# A nanobody against a cyclin C-terminal domain

The target was a cyclin C-terminal domain-containing protein. Its site was largely helical, with hydrophobic side chains set among charged ones.

Target sequence: MDTLTLARFFCEMSLMEMDLVEERGSLLASACLLLALISKDLGGWCPTLQFHSGYRTSDLAPVVRKLYEMLLAPADDKLRAIRNKYSHKVFFEVASLPLVDADILEKALSQ

Starting nanobody: EVQLVESGGGVVQPGGSLRLSCVASRITIRNKIMAWYRQTPGNQRDWLATIYPTGRTNYADSVKGRFTVSRDNAKNTVYLQMNSLRPEDTALYYCRDWAYDYWGQGTLVTVSS

A model of the two together, with the target as the first chain:
């Protein structure tokens, strides 16, 4: 499923950023999934995800914002390698998807 | 530590224009997403505009075509040019380091006859 693959791509990219790697792993993983859901226009953080994760959208929003900004930054060799991996068809070419616009993200995170 | 200082607010007639400034210190805005918000009493802060490090911009529908956000990385400053102002634009205007939830203290804009 390309949505989970997109979330995995965001998680691998996030491990290269010091400000994000210090976050609790469950929080970071949830933020990556939320950004993937928003990016695929599959809604936001539904009640089921809130129940099972223990996080509300408001808990995730700060990490999602940092993740989004990190994804815009110029890539180094490690980031390029991750992007190359997720550009293959076995990974649904998810690295080739354009990032969602900030206004869409603002609406989704302000719920 | 991090400081964002908004200025340029004031009283203006409907149809008028104002230019707001946001000077950052203790951070460098060159690689940051910067944003403008506004707030009326008793309400949440409303997003207005975002400007990317590349200079790309996005706007809320309520201000699109009337407001223009820009940046000057050498001066560590973000601007909001507000044209065709309406009474509904009366608010406290905030600058934000979008990713890190750093806010200024705001600058007041009043649009009235």
């Amino acid at each position: 499923m390309d949505t989970l693959t997109l979330a995995r791509f965001f998680c691998e990219m996030s491990l290269m950023e010091m400000d994000l790697v210090e976050e609790r792993g469950s929080l970071l993983a949830s933020a990556c999934l939320l950004l993937a859901l928003i990016s695929k226009d599959l809604g936001g953080w539904c009640p089921t995800l809130q129940f099972h994760s223990g996080y509300r959208t408001s808990d995730l929003a700060p990490v999602v914002r940092k993740l989004y900004e990190m994804l815009l930054a110029p890539a180094d060799d490690k980031l390029r390698a991750i992007r190359n991996k997720y550009s293959h068809k076995v990974f649904f070419e998810v690295a080739s998807l354009p990032l969602v616009d900030a206004d869409i993200l603002e609406k989704a995170l302000s719920q | 530590e991090v400081q964002l200082v908004e200025s340029g607010g004031g009283v203006v007639q409907p149809g008028g224009s104002l230019r707001l400034s946001c000077v950052a210190s203790r951070i460098t805005i060159r690689n940051k997403i910067m944003a403008w918000y506004r707030q009326t009493p008793g309400n949440q802060r409303d997003w207005l505009a975002t400007i990317y490090p590349t200079g790309r911009t996005n706007y809320a529908d309520s201000v699109k075509g009337r407001f223009t956000v820009s940046r000057d990385n050498a001066k560590n400053t973000v601007y909001l040019q507000m044209n065709s102002l309406r009474p509904e634009d009366t608010a406290l205007y905030y600058c934000r380091d979008w990713a890190y939830d750093y806010w200024g203290q705001g600058t007041l804009v009043t649009v009235s006859s």

Numbering ran sequentially along each chain, without an antibody scheme. Every structure and change in binding was predicted computationally, and none was confirmed by measurement.

## 1. Positions 98, 99 and 100

Changing tryptophan 98 to leucine, alanine 99 to lysine and tyrosine 100 to lysine gave a large predicted loss in affinity. In CDR3, Trp98 had rested against target Arg65, Tyr68 and Leu105. No reliable pose emerged, but lost aromatic surface and added positive charge near target Arg65 and Lys66 were plausible causes.

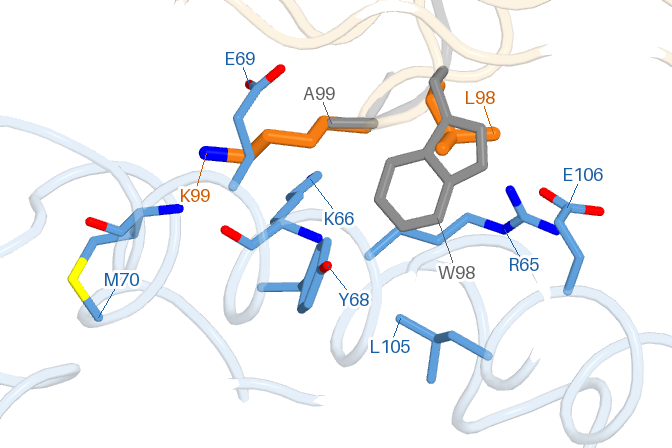
Leu98 and Lys99 overlaid on the earlier pose near target Arg65 and Tyr68, with old side chains gray, new ones orange and target residues blue. Only one of the repeated predictions is pictured each time, with dashes for its possible hydrogen bonds; the text goes by what most predictions agree on, which may be fewer bonds.

## 2. Positions 50, 52 and 96

For threonine 50 to alanine, tyrosine 52 to histidine and arginine 96 to leucine, the prediction was reduced binding. In CDR2, Tyr52 had hydrogen-bonded to target Tyr68 and the Ala102 backbone. The shorter histidine might not have reached them, although an uncertain pose left the cause open.

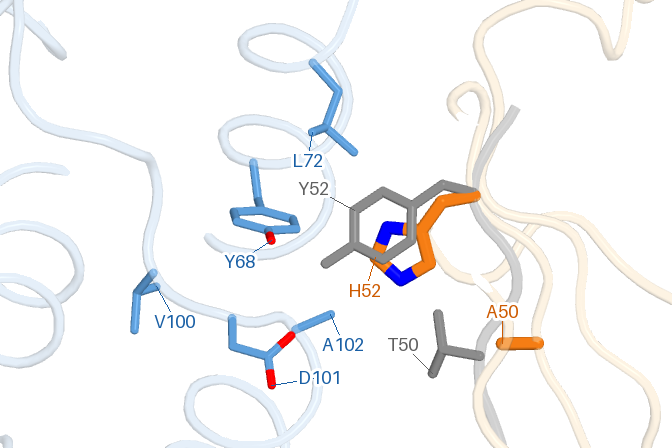
His52 and Ala50 near target Tyr68, Leu72 and Ala102.

## 3. Positions 52 and 100

With tyrosine 52 to aspartate and tyrosine 100 to lysine, predicted affinity was roughly retained. Asp52 kept only the contact with target Leu72, while Lys100 replaced a hydrogen bond to target Asp19 with a salt bridge, perhaps compensating. The candidate was not adopted.

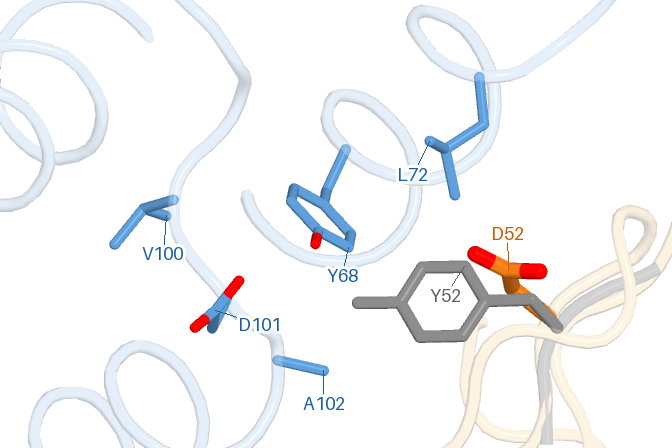
Asp52 near target Tyr68, Leu72 and Ala102.

## 4. Positions 52 and 98

With tyrosine 52 to tryptophan and tryptophan 98 to tyrosine, interaction was predicted to be strongly disfavored. The candidate could not be placed reliably. Both positions remained aromatic, suggesting that ring size or shape mattered in at least one.

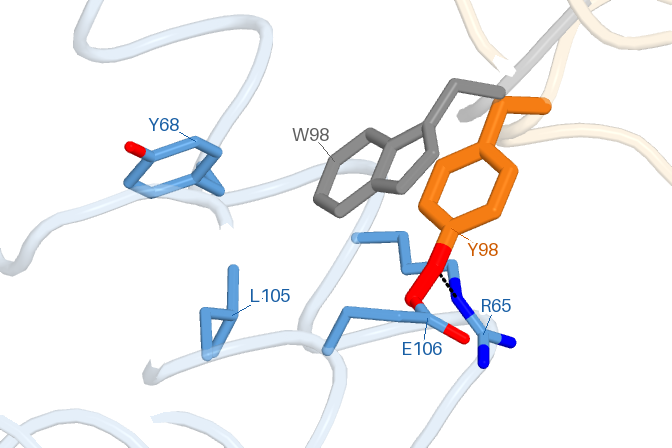
Tyr98 near target Arg65, Tyr68 and Leu105.

## 5. Positions 52, 58 and 98

Modeling suggested that tyrosine 52 to glutamate, asparagine 58 to serine and tryptophan 98 to threonine greatly loosened binding. No dependable pose resulted. Asn58 had only grazed the target, so the two lost rings were likelier causes.

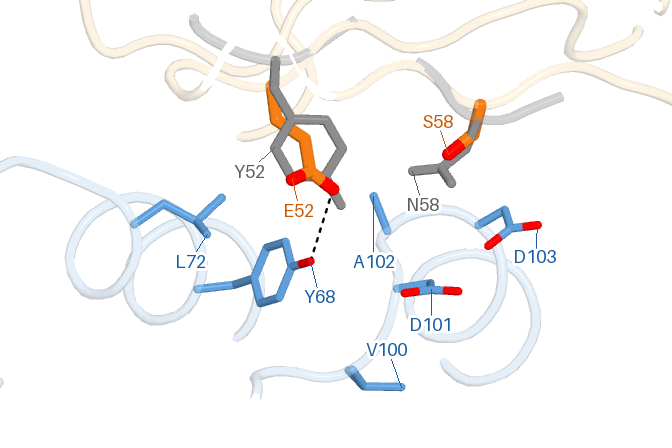
Glu52 and Ser58 near target Tyr68, Ala102 and Asp103.

## 6. Positions 33 and 52

Isoleucine 33 to leucine with tyrosine 52 to serine favored predicted binding, and this candidate became the working design. In CDR1, Leu33 kept the backbone hydrogen bond to target Glu69, while Ser52 gave up nearly all of tyrosine's contacts. Elsewhere, binder Trp98 gained a backbone hydrogen bond to target Arg65 and contact with Leu109, and binder Asn58 met target Ala102. These adjustments may have outweighed the loss.

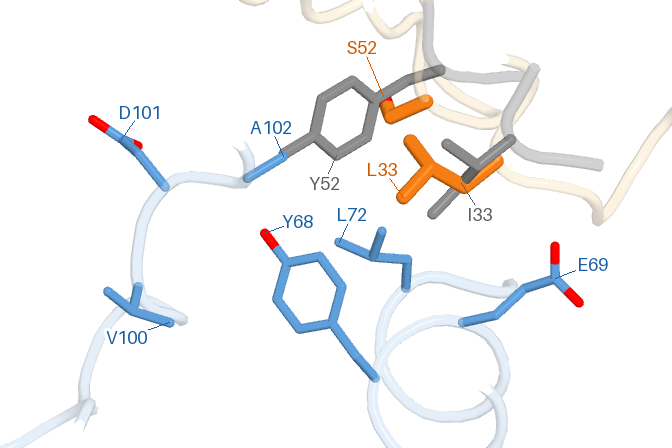
Leu33 and Ser52 near target Tyr68, Glu69 and Leu72.

## 7. Positions 52 and 54

Serine 52 to tyrosine with threonine 54 to leucine brought a predicted gain in affinity, and both were carried forward. The restored tyrosine lay against target Tyr68 and Leu72 and hydrogen-bonded to the Ala102 backbone, while Leu54 brushed target Pro74. Target Glu106 exchanged its contacts with binder Tyr37 and Trp47 for a salt bridge to binder Arg96.

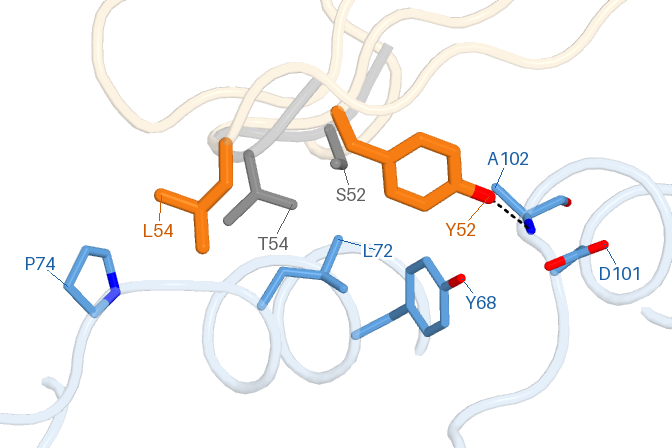
Tyr52 and Leu54 near target Tyr68, Pro74 and Ala102.

## 8. Positions 54 and 58

For leucine 54 to aspartate and asparagine 58 to serine, the prediction was little change, and the working design stood. A light touch on target Pro74 and a hydrogen bond to target Asp103 disappeared, suggesting that neither contributed much.

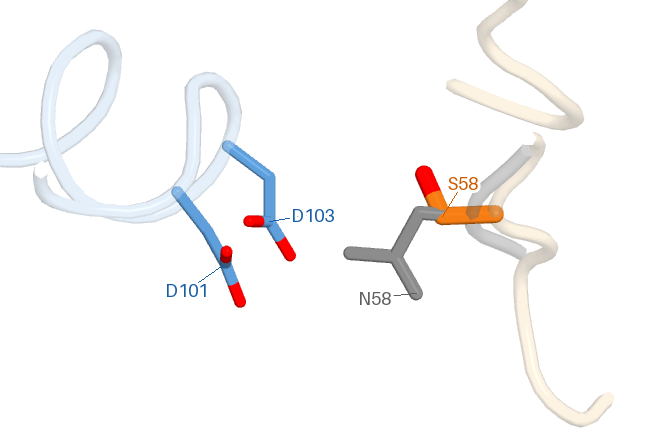
Ser58 near target Asp101 and Asp103.

## 9. Positions 52 and 97

With tyrosine 52 to phenylalanine and aspartate 97 to glycine, predicted affinity diminished sharply. The pose was unresolved. Phenylalanine lacked the hydroxyl for bonding to target Ala102, but earlier candidates had tolerated losing that bond, so a more flexible CDR3 may have contributed.

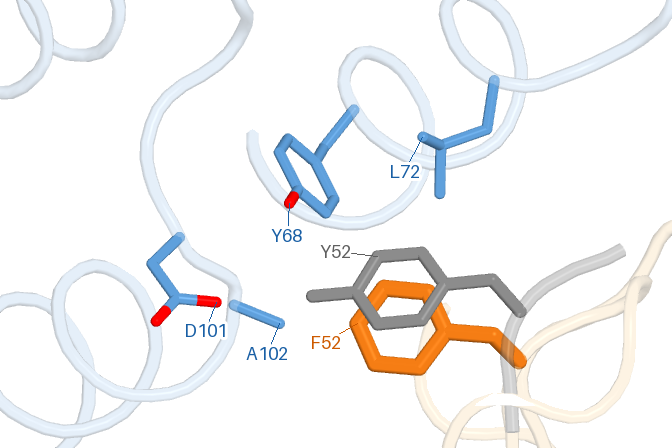
Phe52 near target Tyr68, Leu72 and Ala102.

## 10. Positions 54, 97 and 99

With leucine 54 to methionine, aspartate 97 to glutamate and alanine 99 to leucine, interaction was expected to be strongly disfavored. Met54 pressed against target Pro74, and Leu99 additionally reached target Lys66. However, Glu97 kept a negative charge beside target Glu69, which lost its salt bridge to binder Lys32. The larger CDR3 side chains may have displaced that pairing.

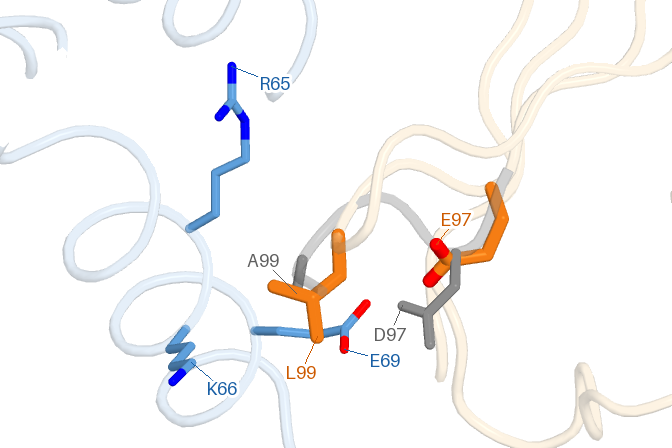
Leu99 and Glu97 near target Arg65, Lys66 and Glu69.

## 11. Positions 28, 33 and 58

The modeled complex suggested that threonine 28 to isoleucine, leucine 33 to isoleucine and asparagine 58 to serine tightened binding, and all three entered the working design. Ile33 traded packing against target Leu72 and Ala102 for Glu69. Binder Asn31 and Pro53 gained contacts with target Pro74 and Ala73, respectively, suggesting a closer fit to that loop. Ile28 made no stable contact and Ser58 only grazed target Asp101, leaving their roles unexplained.

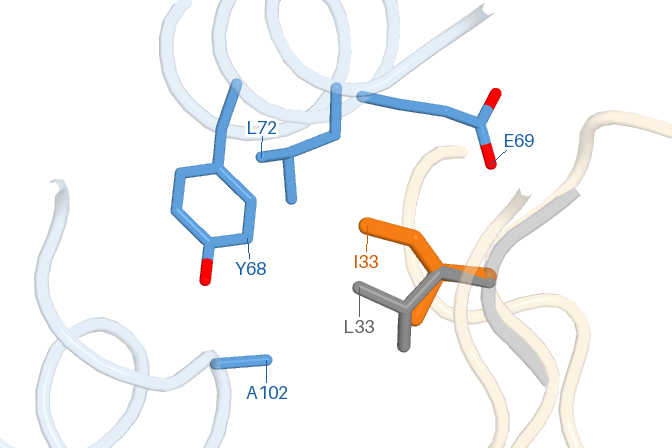
Ile33 near target Tyr68, Glu69 and Leu72.

## 12. Positions 33, 52 and 100

Isoleucine 33 to glutamine, tyrosine 52 to phenylalanine and tyrosine 100 to phenylalanine strongly disfavored predicted binding. The substitutions made a hydrophobic contact residue polar and removed hydroxyls suited to bonding with target Ala102 and Asp19. Without a reliable pose, these remained only possible causes.

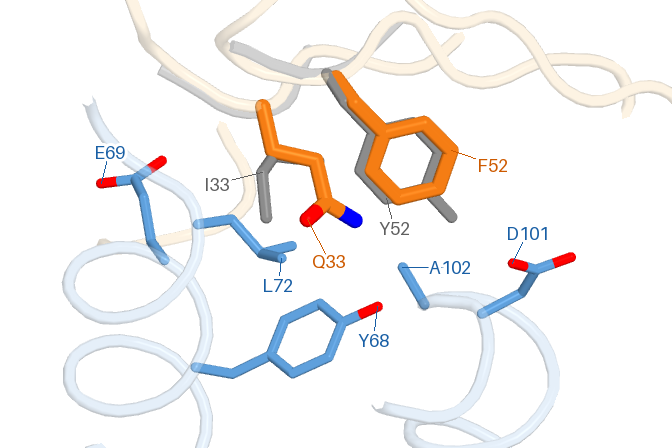
Phe52 and Gln33 overlaid on the earlier pose near target Tyr68, Glu69 and Ala102.

## 13. Positions 52 and 53

Tyrosine 52 to glycine with proline 53 to alanine gave a large computed loss in affinity. Gly52 made no lasting contact, and Ala53 lost proline's packing against target Leu72 and Ala73. Salt bridges to target Glu69 and Glu106 also disappeared. A smaller, more flexible CDR2 surface may have let the binder shift.

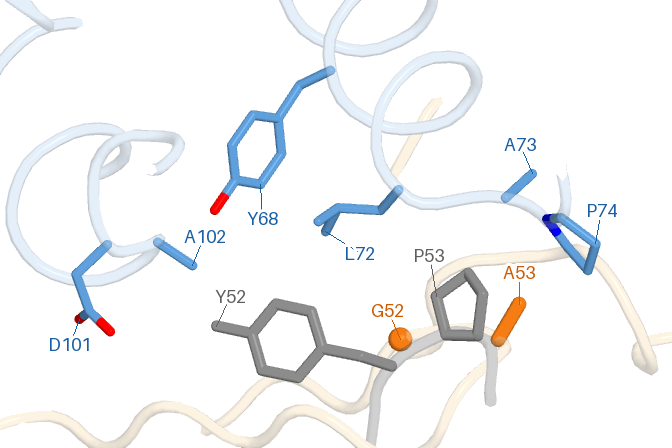
Gly52 and Ala53 near target Tyr68, Leu72 and Ala73.

## 14. Positions 53, 98 and 99

For proline 53 to alanine, tryptophan 98 to phenylalanine and alanine 99 to leucine, the prediction was greatly reduced binding. No trustworthy pose emerged. Phenylalanine may have covered too little of the surface formed by target Arg65, Tyr68, Ala102 and Leu105, although both accompanying substitutions had also appeared in earlier losses.

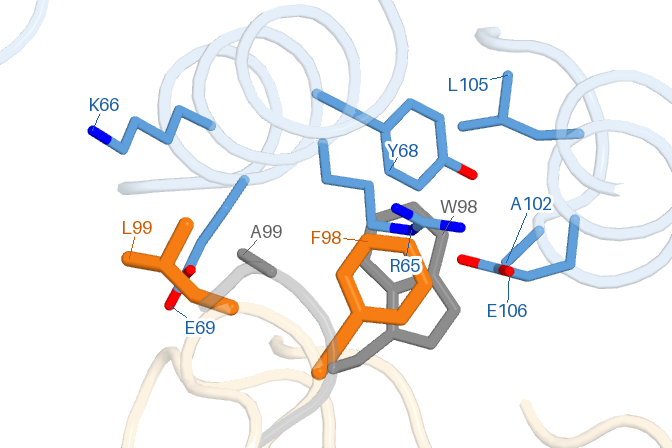
Phe98 and Leu99 near target Arg65, Tyr68 and Leu105.

## 15. Positions 56 and 97

With arginine 56 to tyrosine and aspartate 97 to tyrosine, predicted affinity fell below that of the working design. Tyr97 replaced a like-charge approach to target Glu69 with a hydrogen bond and packing. That apparently did not repay two lost salt bridges, from binder Arg56 to target Asp101 and from binder Lys32 to target Glu69.

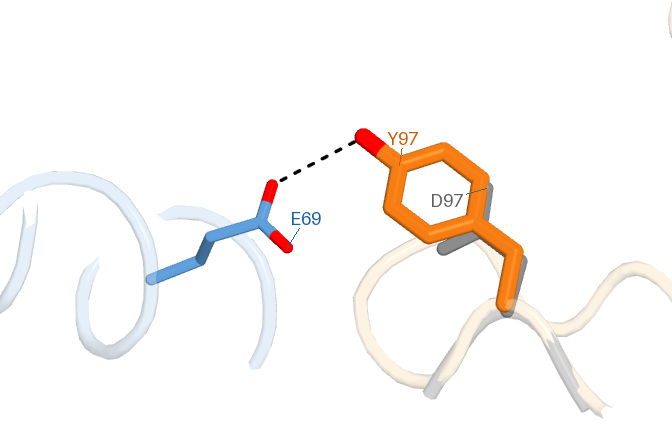
Tyr97 near target Glu69.

## 16. Positions 50 and 58

With threonine 50 to proline and serine 58 to lysine, interaction was predicted to be disfavored. Lys58 formed a salt bridge with target Asp103, but the binder's CDR1 lost contacts with target Pro74 and Glu69, including the salt bridge from binder Lys32. Proline may have distorted the strand leading into CDR2, though its effect was not isolated.

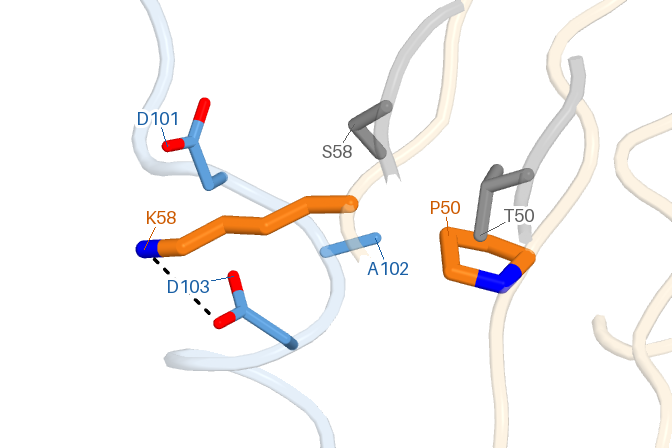
Lys58 and Pro50 near target Asp101, Ala102 and Asp103.

## What the predictions favored

Candidate 11 was the best design, with predicted binding far better than the start. Its net substitutions were threonine 28 to isoleucine, threonine 54 to leucine and asparagine 58 to serine.

Final nanobody: EVQLVESGGGVVQPGGSLRLSCVASRIIIRNKIMAWYRQTPGNQRDWLATIYPLGRTSYADSVKGRFTVSRDNAKNTVYLQMNSLRPEDTALYYCRDWAYDYWGQGTLVTVSS

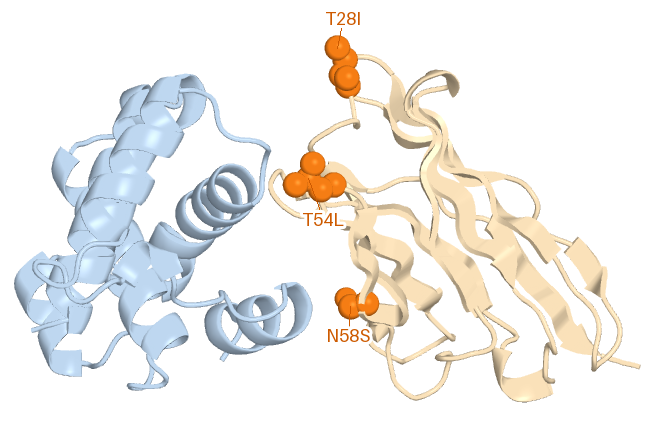
The final complex, with the target pale blue, the binder pale orange and side chains differing from the start as orange spheres.

The predictions favored a hydrophobic center around target Tyr68, supplied by binder Trp98, Ile33 and Tyr52. Every candidate replacing Trp98 fared far worse, though always with other substitutions present. Position 52 was more forgiving, accepting serine or aspartate in particular combinations, and position 33 accepted leucine. Binder Pro53 and Leu54 extended the nonpolar contact across target Leu72 to Pro74.

Around this center, the predictions favored basic side chains facing acids: binder Lys32, Arg56 and Arg96 paired with target Glu69, Asp101 and Glu106, respectively. Binder Tyr100 offered target Asp19 a hydrogen bond, and small residues sufficed at binder positions 58 and 99.

The combinations to avoid were those that replaced Trp98, enlarged Ala99, removed Pro53 or put glycine in the binding loops. New contacts did not rescue predicted binding in any candidate that lost the salt bridge between binder Lys32 and target Glu69.